Nanobody design against a Vibrio HPt domain-containing protein

The binder covers a helical surface of an HPt domain-containing protein from Vibrio, where leucines and phenylalanines lie among polar and charged side chains, several of them acidic.

Target sequence, possibly one domain of the protein: MVGEENVNEMLCGYRKSLLEALNKLSNAFCGNQVEVIHHISHTMKSSSRFVGADVLAFEFQKLEAATDNLTNVTQDTEFSISSINDQSKLLLDEINQYMNK

Starting nanobody: QVQLVESGGGLVQPGGSLRLSCVASGFDEFFFSLYAMGWFRQAPGKEREGLSRISLGSGSSTSYSDSVKGRFTISRDNAKNTVYLQMNSLKPEDTAVYYCARPAGRSVWDPNYNYWGQGTQVTVSS

Structure prediction before any mutation:
Amino acid sequence: MVGEENVNEMLCGYRKSLLEALNKLSNAFCGNQVEVIHHISHTMKSSSRFVGADVLAFEFQKLEAATDNLTNVTQDTEFSISSINDQSKLLLDEINQYMNK
Amino acid sequence: QVQLVESGGGLVQPGGSLRLSCVASGFDEFFFSLYAMGWFRQAPGKEREGLSRISLGSGSSTSYSDSVKGRFTISRDNAKNTVYLQMNSLKPEDTAVYYCARPAGRSVWDPNYNYWGQGTQVTVSS
Repeated sequence: MVGEENVNEMLCGYRKSLLEALNKLSNAFCGNQVEVIHHISHTMKSSSRFVGADVLAFEFQKLEAATDNLTNVTQDTEFSISSINDQSKLLLDEINQYMNK
Repeated sequence: QVQLVESGGGLVQPGGSLRLSCVASGFDEFFFSLYAMGWFRQAPGKEREGLSRISLGSGSSTSYSDSVKGRFTISRDNAKNTVYLQMNSLKPEDTAVYYCARPAGRSVWDPNYNYWGQGTQVTVSS
């Protein structure tokens, strides 16, 4: 059973991982690194499920599936990343409010 | 709350040039860099027309409608949360209100854009 201090530590770790993932997705898109986008999506899907961020987990799952057999990034890839960025901003705001910061 | 504010419009003679700016507020530089941006225009009584798009990040990929290709250039400065449209060789047909927007779909021509500024008027007349 996770106490309030342990929940804050978990959310702080997730917040850091999410921000790093957003930056890596942007760089990978610009570099046409589809396999990197796929890997990040897979990892963040799992991390998001762990912390109960189900909407974001679903967004990462969609990007993971869309990039599974893709050879080059597309405008649909950019759109999917943009949607993840939107949901991430909402979640990060909620985490910050919860943590009184 | 994200807000987009266009500026730089005005009255110009045919053949002239203008540079439009679109400043995004409500984002820091990092989050601004995570979005593609586009320019549109709307003349009185007409549908909005997509003009140009710039990719997220450094803006390495750009695209243009046939009506402006070769005359207009889109660019971005993420440190200033700003997207630019350099308009050269302006024609009376370019008279419109110009808007910047964040694209919601596959291309700048996609009708599902989420955010629009208030627009800036460009009038090309002798």

Residues are numbered sequentially along each chain, not by an antibody scheme. The binder's CDR1 loop lies across target Leu22, Asn85 and Lys89, CDR2 meets target Phe29 and Glu78, and CDR3 reaches target Asp76 and Asp86. All structures and binding effects are model predictions, and experiments might show otherwise. Each round mutates the working design, the best so far, and is compared with it.

Round 1. The binder takes Leu56Ile and Arg106Thr. Leu56 in CDR2 rests against target Ser26, Phe29 and Glu78, with a backbone hydrogen bond to Glu78, while Arg106 in CDR3 touches target Asp76. The variant is a poorer predicted binder and is dropped. It has no reliable pose, so neither the altered branching nor the lost charge can be singled out.

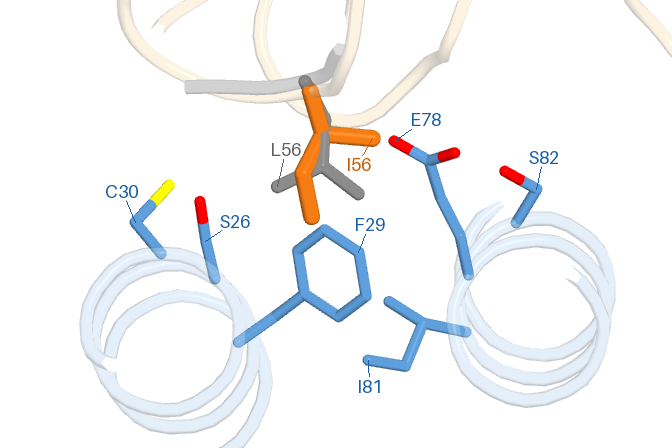
Leu56Ile, with the old side chain gray, the new one orange, and target residues including Ser26, Phe29 and Glu78 blue. Each close-up shows one of several predicted models, with close polar atoms joined by dashes; the text follows the consensus of the predictions, so the two can differ.

Round 2. Phe31Thr removes a CDR1 ring that lies against target Leu22, Lys89 and Leu92. Predicted binding is about the same, and Phe31 stays. Threonine only grazes target Asn23, but the pose shifts: binder Phe30 moves onto target Lys89 and Leu92, and binder Glu29 meets target Leu19. Although some other contacts lapse, the neighboring ring probably compensates for the missing one.

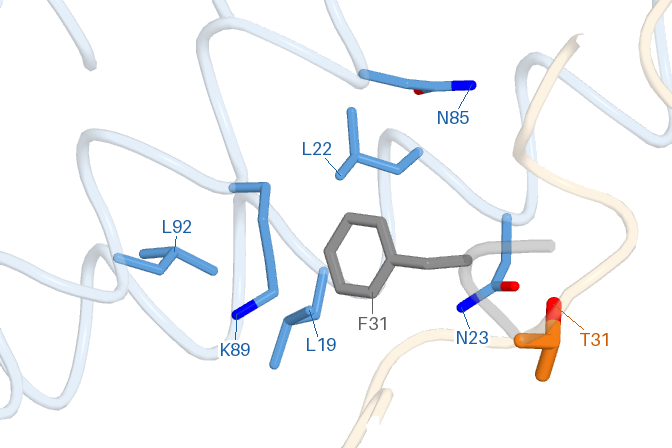
Phe31Thr with target Leu22, Asn23, Lys89 and Leu92.

Round 3. Gly105Phe and Arg106Ile alter CDR3, where Gly105 brushes target Gln75 and Phe79 and Arg106 contacts target Asp76. The result is a large predicted loss, and both mutations are discarded. No dependable pose emerges. Crowding, or the loss of a positive charge beside an acidic surface, could be responsible.

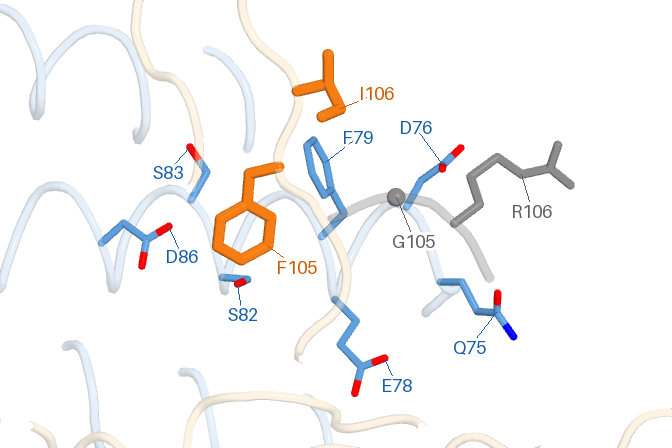
Gly105Phe and Arg106Ile laid onto the earlier pose, near target Gln75, Asp76 and Phe79.

Round 4. Phe31Leu shrinks the CDR1 side chain facing target Leu22, Lys89 and Leu92, and Ala36Tyr enlarges one touching target Glu78. The pair scores far below the working design and is set aside. Its placement is uncertain. Since position 31 tolerates threonine, the bulky tyrosine seems the likelier cause, though it is not tested alone.

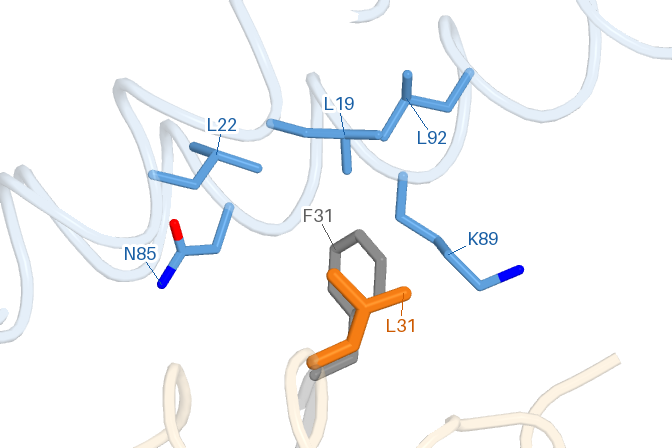
Phe31Leu beside target Leu22, Lys89 and Leu92.

Round 5. Gly105Val adds a branched side chain where CDR3 skims target Gln75 and Phe79. The mutation is computed to be unfavorable, so glycine remains. The model cannot place this variant with confidence, but the loop may need glycine's small size or backbone freedom, which would also fit round 3.

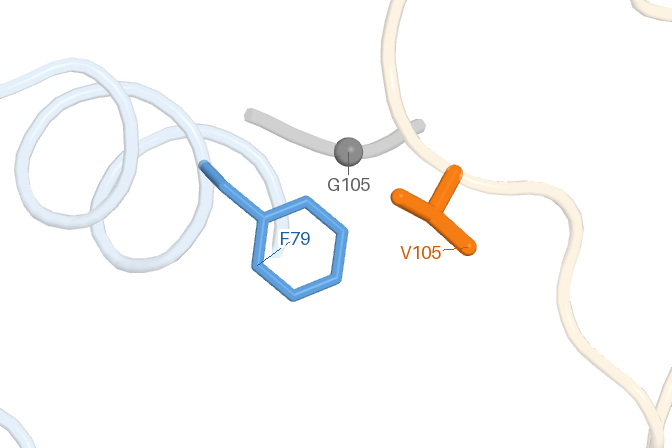
Gly105Val next to target Phe79.

Round 6. Leu34Thr comes with Gly57Ser. Leu34 in CDR1 sits against target Leu22 and Asn85, making a backbone hydrogen bond to the latter, and Gly57 in CDR2 lightly touches target Ser26 and Cys30. The variant is predicted to bind much more weakly and is dropped. With its pose unresolved, lost nonpolar contact at 34 and crowding at 57 are both plausible.

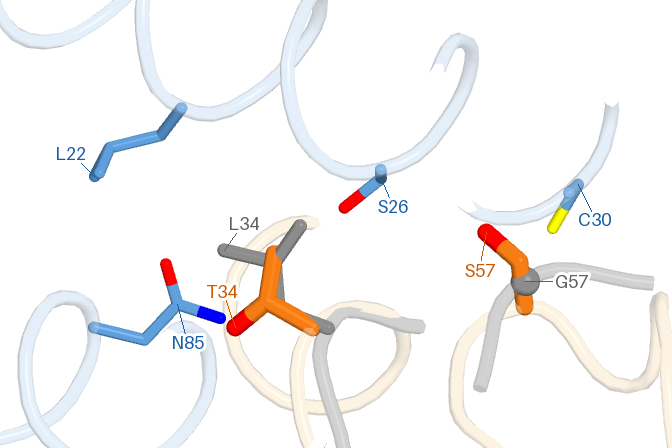
Leu34Thr and Gly57Ser with target Leu22, Ser26, Cys30 and Asn85.

Round 7. Phe30Gln replaces a CDR1 ring resting on target Leu22 and Asn23, while Gly57Glu puts an acid near target Ser26 and Cys30. This is a far poorer predicted binder, and neither mutation is kept. No trustworthy pose is available. Glutamine may cover the target leucine less well, or glutamate may lack room.

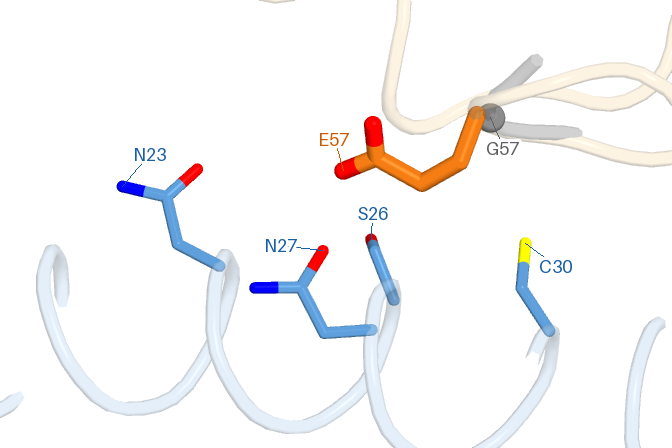
Gly57Glu near target Ser26, Asn27 and Cys30.

Round 8. Leu56Glu changes the binder leucine on target Ser26, Phe29 and Glu78, and Gly105Pro changes the glycine near target Gln75 and Phe79. Together they are computed to be strongly unfavorable and are discarded. The pose is uncertain, but the new acid might repel target Glu78, and proline might distort CDR3.

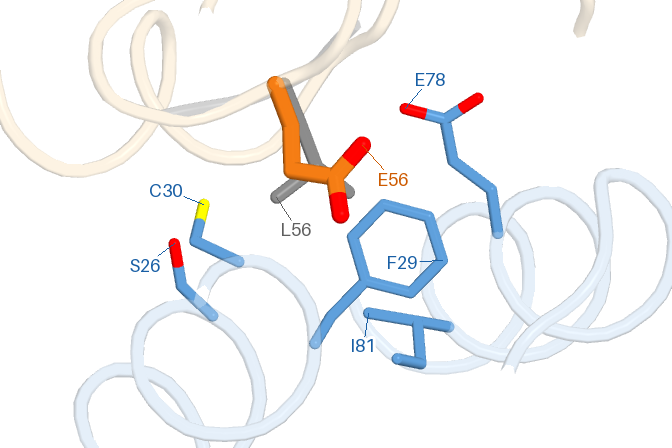
Leu56Glu laid onto the earlier pose, with target Ser26, Phe29 and Glu78.

Round 9. Val108Arg alters a CDR3 residue with no lasting target contact. The variant scores above the working design and replaces it. Arginine finds no steady partner either, while binder Tyr35 and Ala36 lose touch with target Ser82 and Glu78, respectively. The contacts do not explain the gain, although longer-range attraction to the acidic surface is possible.

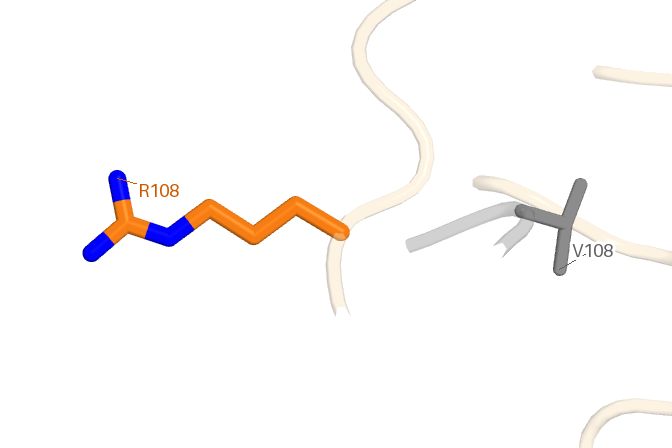
Val108Arg, with the old binder laid onto the new pose and no target residue close enough to draw.

Round 10. Phe31Trp enlarges the ring on target Leu22, Lys89 and Leu92, and Ser60Gly trims a CDR2 residue that grazes target Cys30. The pair is predicted to bind more tightly, and both mutations carry forward. Trp31 keeps the same partners, Gly60 has no persistent contact, and binder Phe30 leaves target Leu22. The broader ring may cover this patch better, but its share is not isolated.

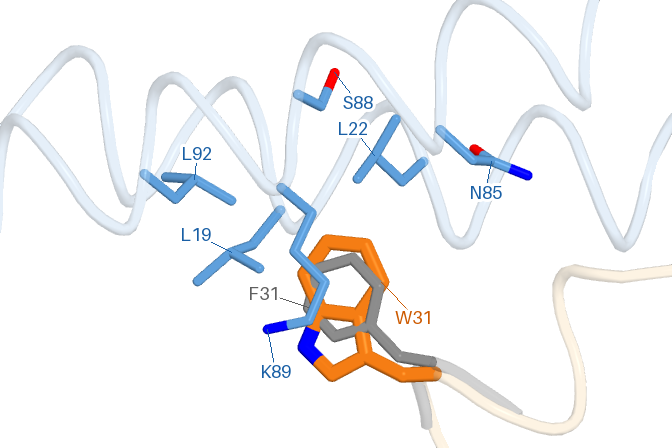
Phe31Trp against target Leu22, Lys89 and Leu92.

Round 11. Phe27Asp replaces a CDR1 ring lying along target Lys89. A predicted loss follows, and Phe27 stays. Aspartate forms a salt bridge with that lysine, but such a pair competes with water and is perhaps worth less than a ring covering the lysine's hydrocarbon stem.

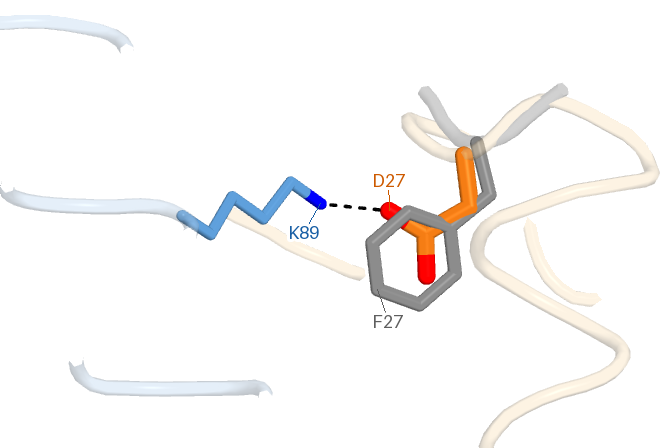
Phe27Asp beside target Lys89.

Round 12. Tyr35Arg is paired with Gly57Leu. Tyr35 in CDR1 contacts target Asn85 and hydrogen-bonds to the backbone and side chain of target Asp86, while Gly57 skims target Ser26 and Cys30. The variant scores far below the working design and is dropped. It cannot be placed reliably. Arginine may fail to reproduce tyrosine's hydrogen bonds, or leucine may crowd CDR2.

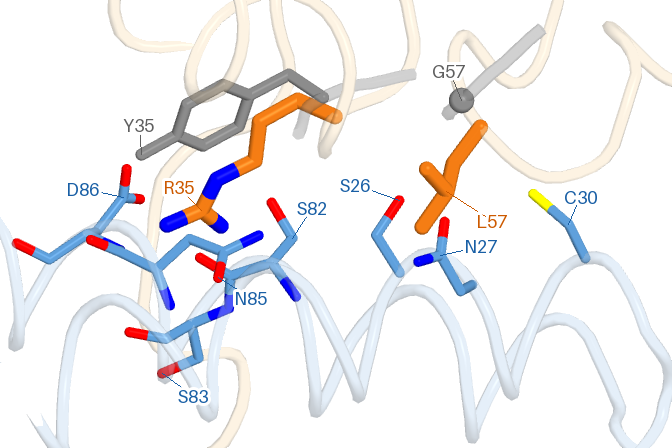
Tyr35Arg and Gly57Leu laid onto the earlier pose, with target Ser26, Cys30, Asn85 and Asp86.

Round 13. Ser55Asp and Leu56His alter CDR2, where Ser55 brushes target Glu78 and Leu56 covers target Ser26, Phe29 and Glu78. Binding is predicted to be much weaker, so neither is retained. No convincing pose results. Repulsion from target Glu78 and a more polar neighbor for target Phe29 are possible causes.

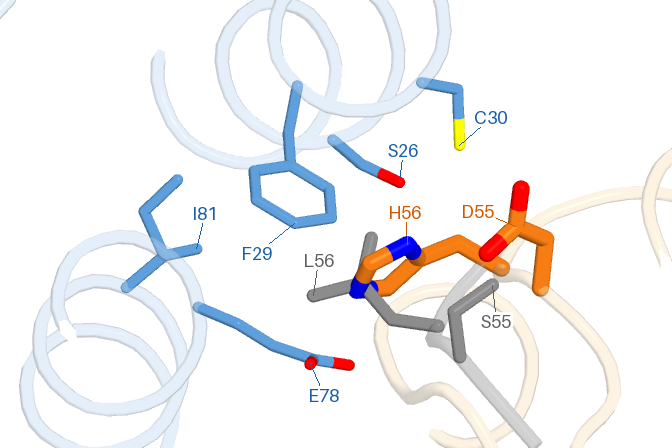
Ser55Asp and Leu56His near target Ser26, Phe29 and Glu78.

Round 14. Leu34Ser shortens the side chain on target Leu22 and Asn85, and Arg106Glu reverses a charge that now lies near the likewise positive target Lys62. The combination is a poorer predicted binder and is set aside. Ser34 holds target Asn85, backbone hydrogen bond included, but loses Leu22, and Glu106 rests on target Phe79. Lost nonpolar cover or added negative charge may outweigh new contacts made by binder Phe30, Trp31 and Leu56.

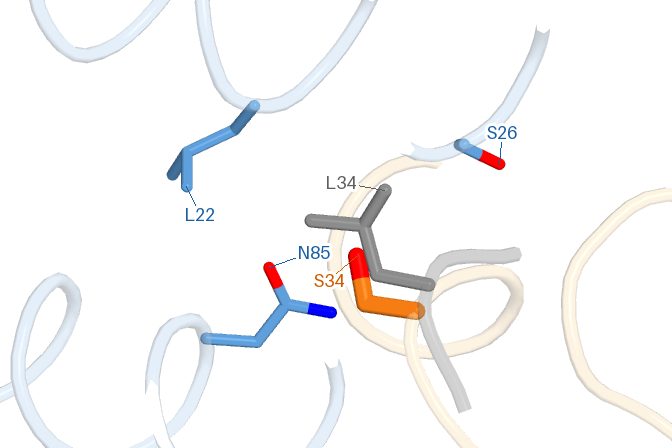
Leu34Ser with target Leu22, Ser26 and Asn85.

Round 15. Ser107Arg and Pro111Thr change CDR3 residues that have no stable hold on the target. They bring a predicted gain and join the working design. Arg107 just reaches target Gln75 and Thr111 has no steady partner, but binder Arg106 now lies against target Asp76 in a salt bridge. Either mutation might help the loop position that arginine.

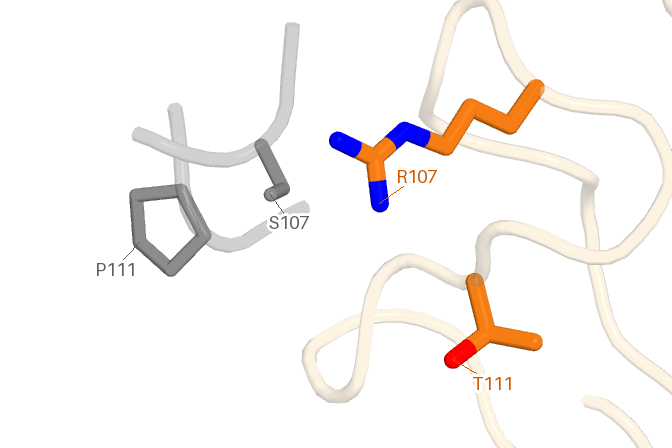
Ser107Arg and Pro111Thr, with the old binder laid onto the new pose and no target residue near enough to show.

Round 16. Leu34Phe enlarges the residue on target Leu22 and Asn85, and Arg108Gln neutralizes one that now grazes target Gln75. The pair is computed to be strongly unfavorable and is discarded. Phe34 keeps the leucine's contacts and adds target Asn23, Gln108 settles against target Gln75, and binder Trp31 gains target Asn85. These contacts do not account for the loss, though removing the positive charge may matter, consistent with round 9.

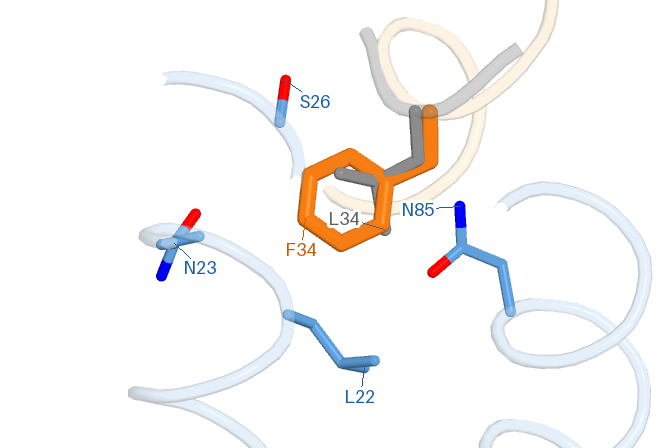
Leu34Phe among target Leu22, Asn23, Ser26 and Asn85.

The best design is that of round 15, carrying Phe31Trp, Ser60Gly, Ser107Arg, Val108Arg and Pro111Thr. It is a far better predicted binder than the start, and its interface is modelled with moderate confidence.

Final sequence: QVQLVESGGGLVQPGGSLRLSCVASGFDEFWFSLYAMGWFRQAPGKEREGLSRISLGSGGSTSYSDSVKGRFTISRDNAKNTVYLQMNSLKPEDTAVYYCARPAGRRRWDTNYNYWGQGTQVTVSS

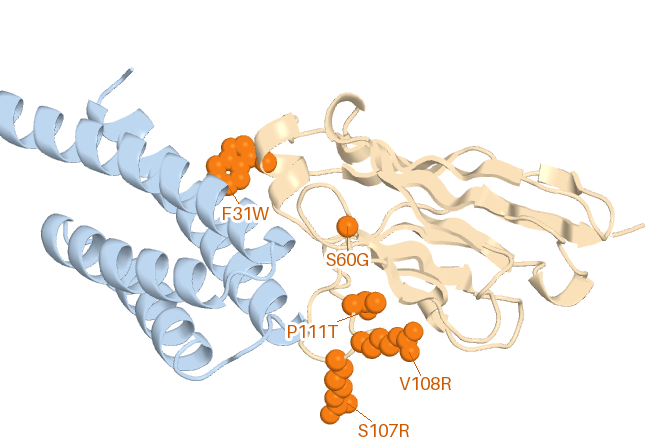
The whole final complex, with the target pale blue, the binder pale orange and side chains that differ from the start as orange spheres.

The predictions favor a largely nonpolar CDR1 over target Leu19, Leu22, Lys89 and Leu92: phenylalanine at binder positions 27 and 30, leucine at 34, and tryptophan at 31, a position that also tolerates threonine through a shifted pose. In CDR2, they favor keeping Leu56 against target Phe29.

The target's acids call for polar and positive partners. Binder Tyr35 hydrogen-bonds to target Asp86, and binder Arg53, Arg102 and Arg106 form salt bridges with target Glu78, Asp86 and Asp76, respectively, though Arg53 and Arg102 are never varied. Further arginine in CDR3 is favored even without firm contact, most clearly at 108.

The predictions argue against an acid at binder position 27 and against replacing Gly105. On the weaker evidence of paired mutations, they also discourage enlarging binder Ala36 or Gly57, replacing Leu34, Tyr35 or Leu56, and placing acids at 55 to 57 or 106.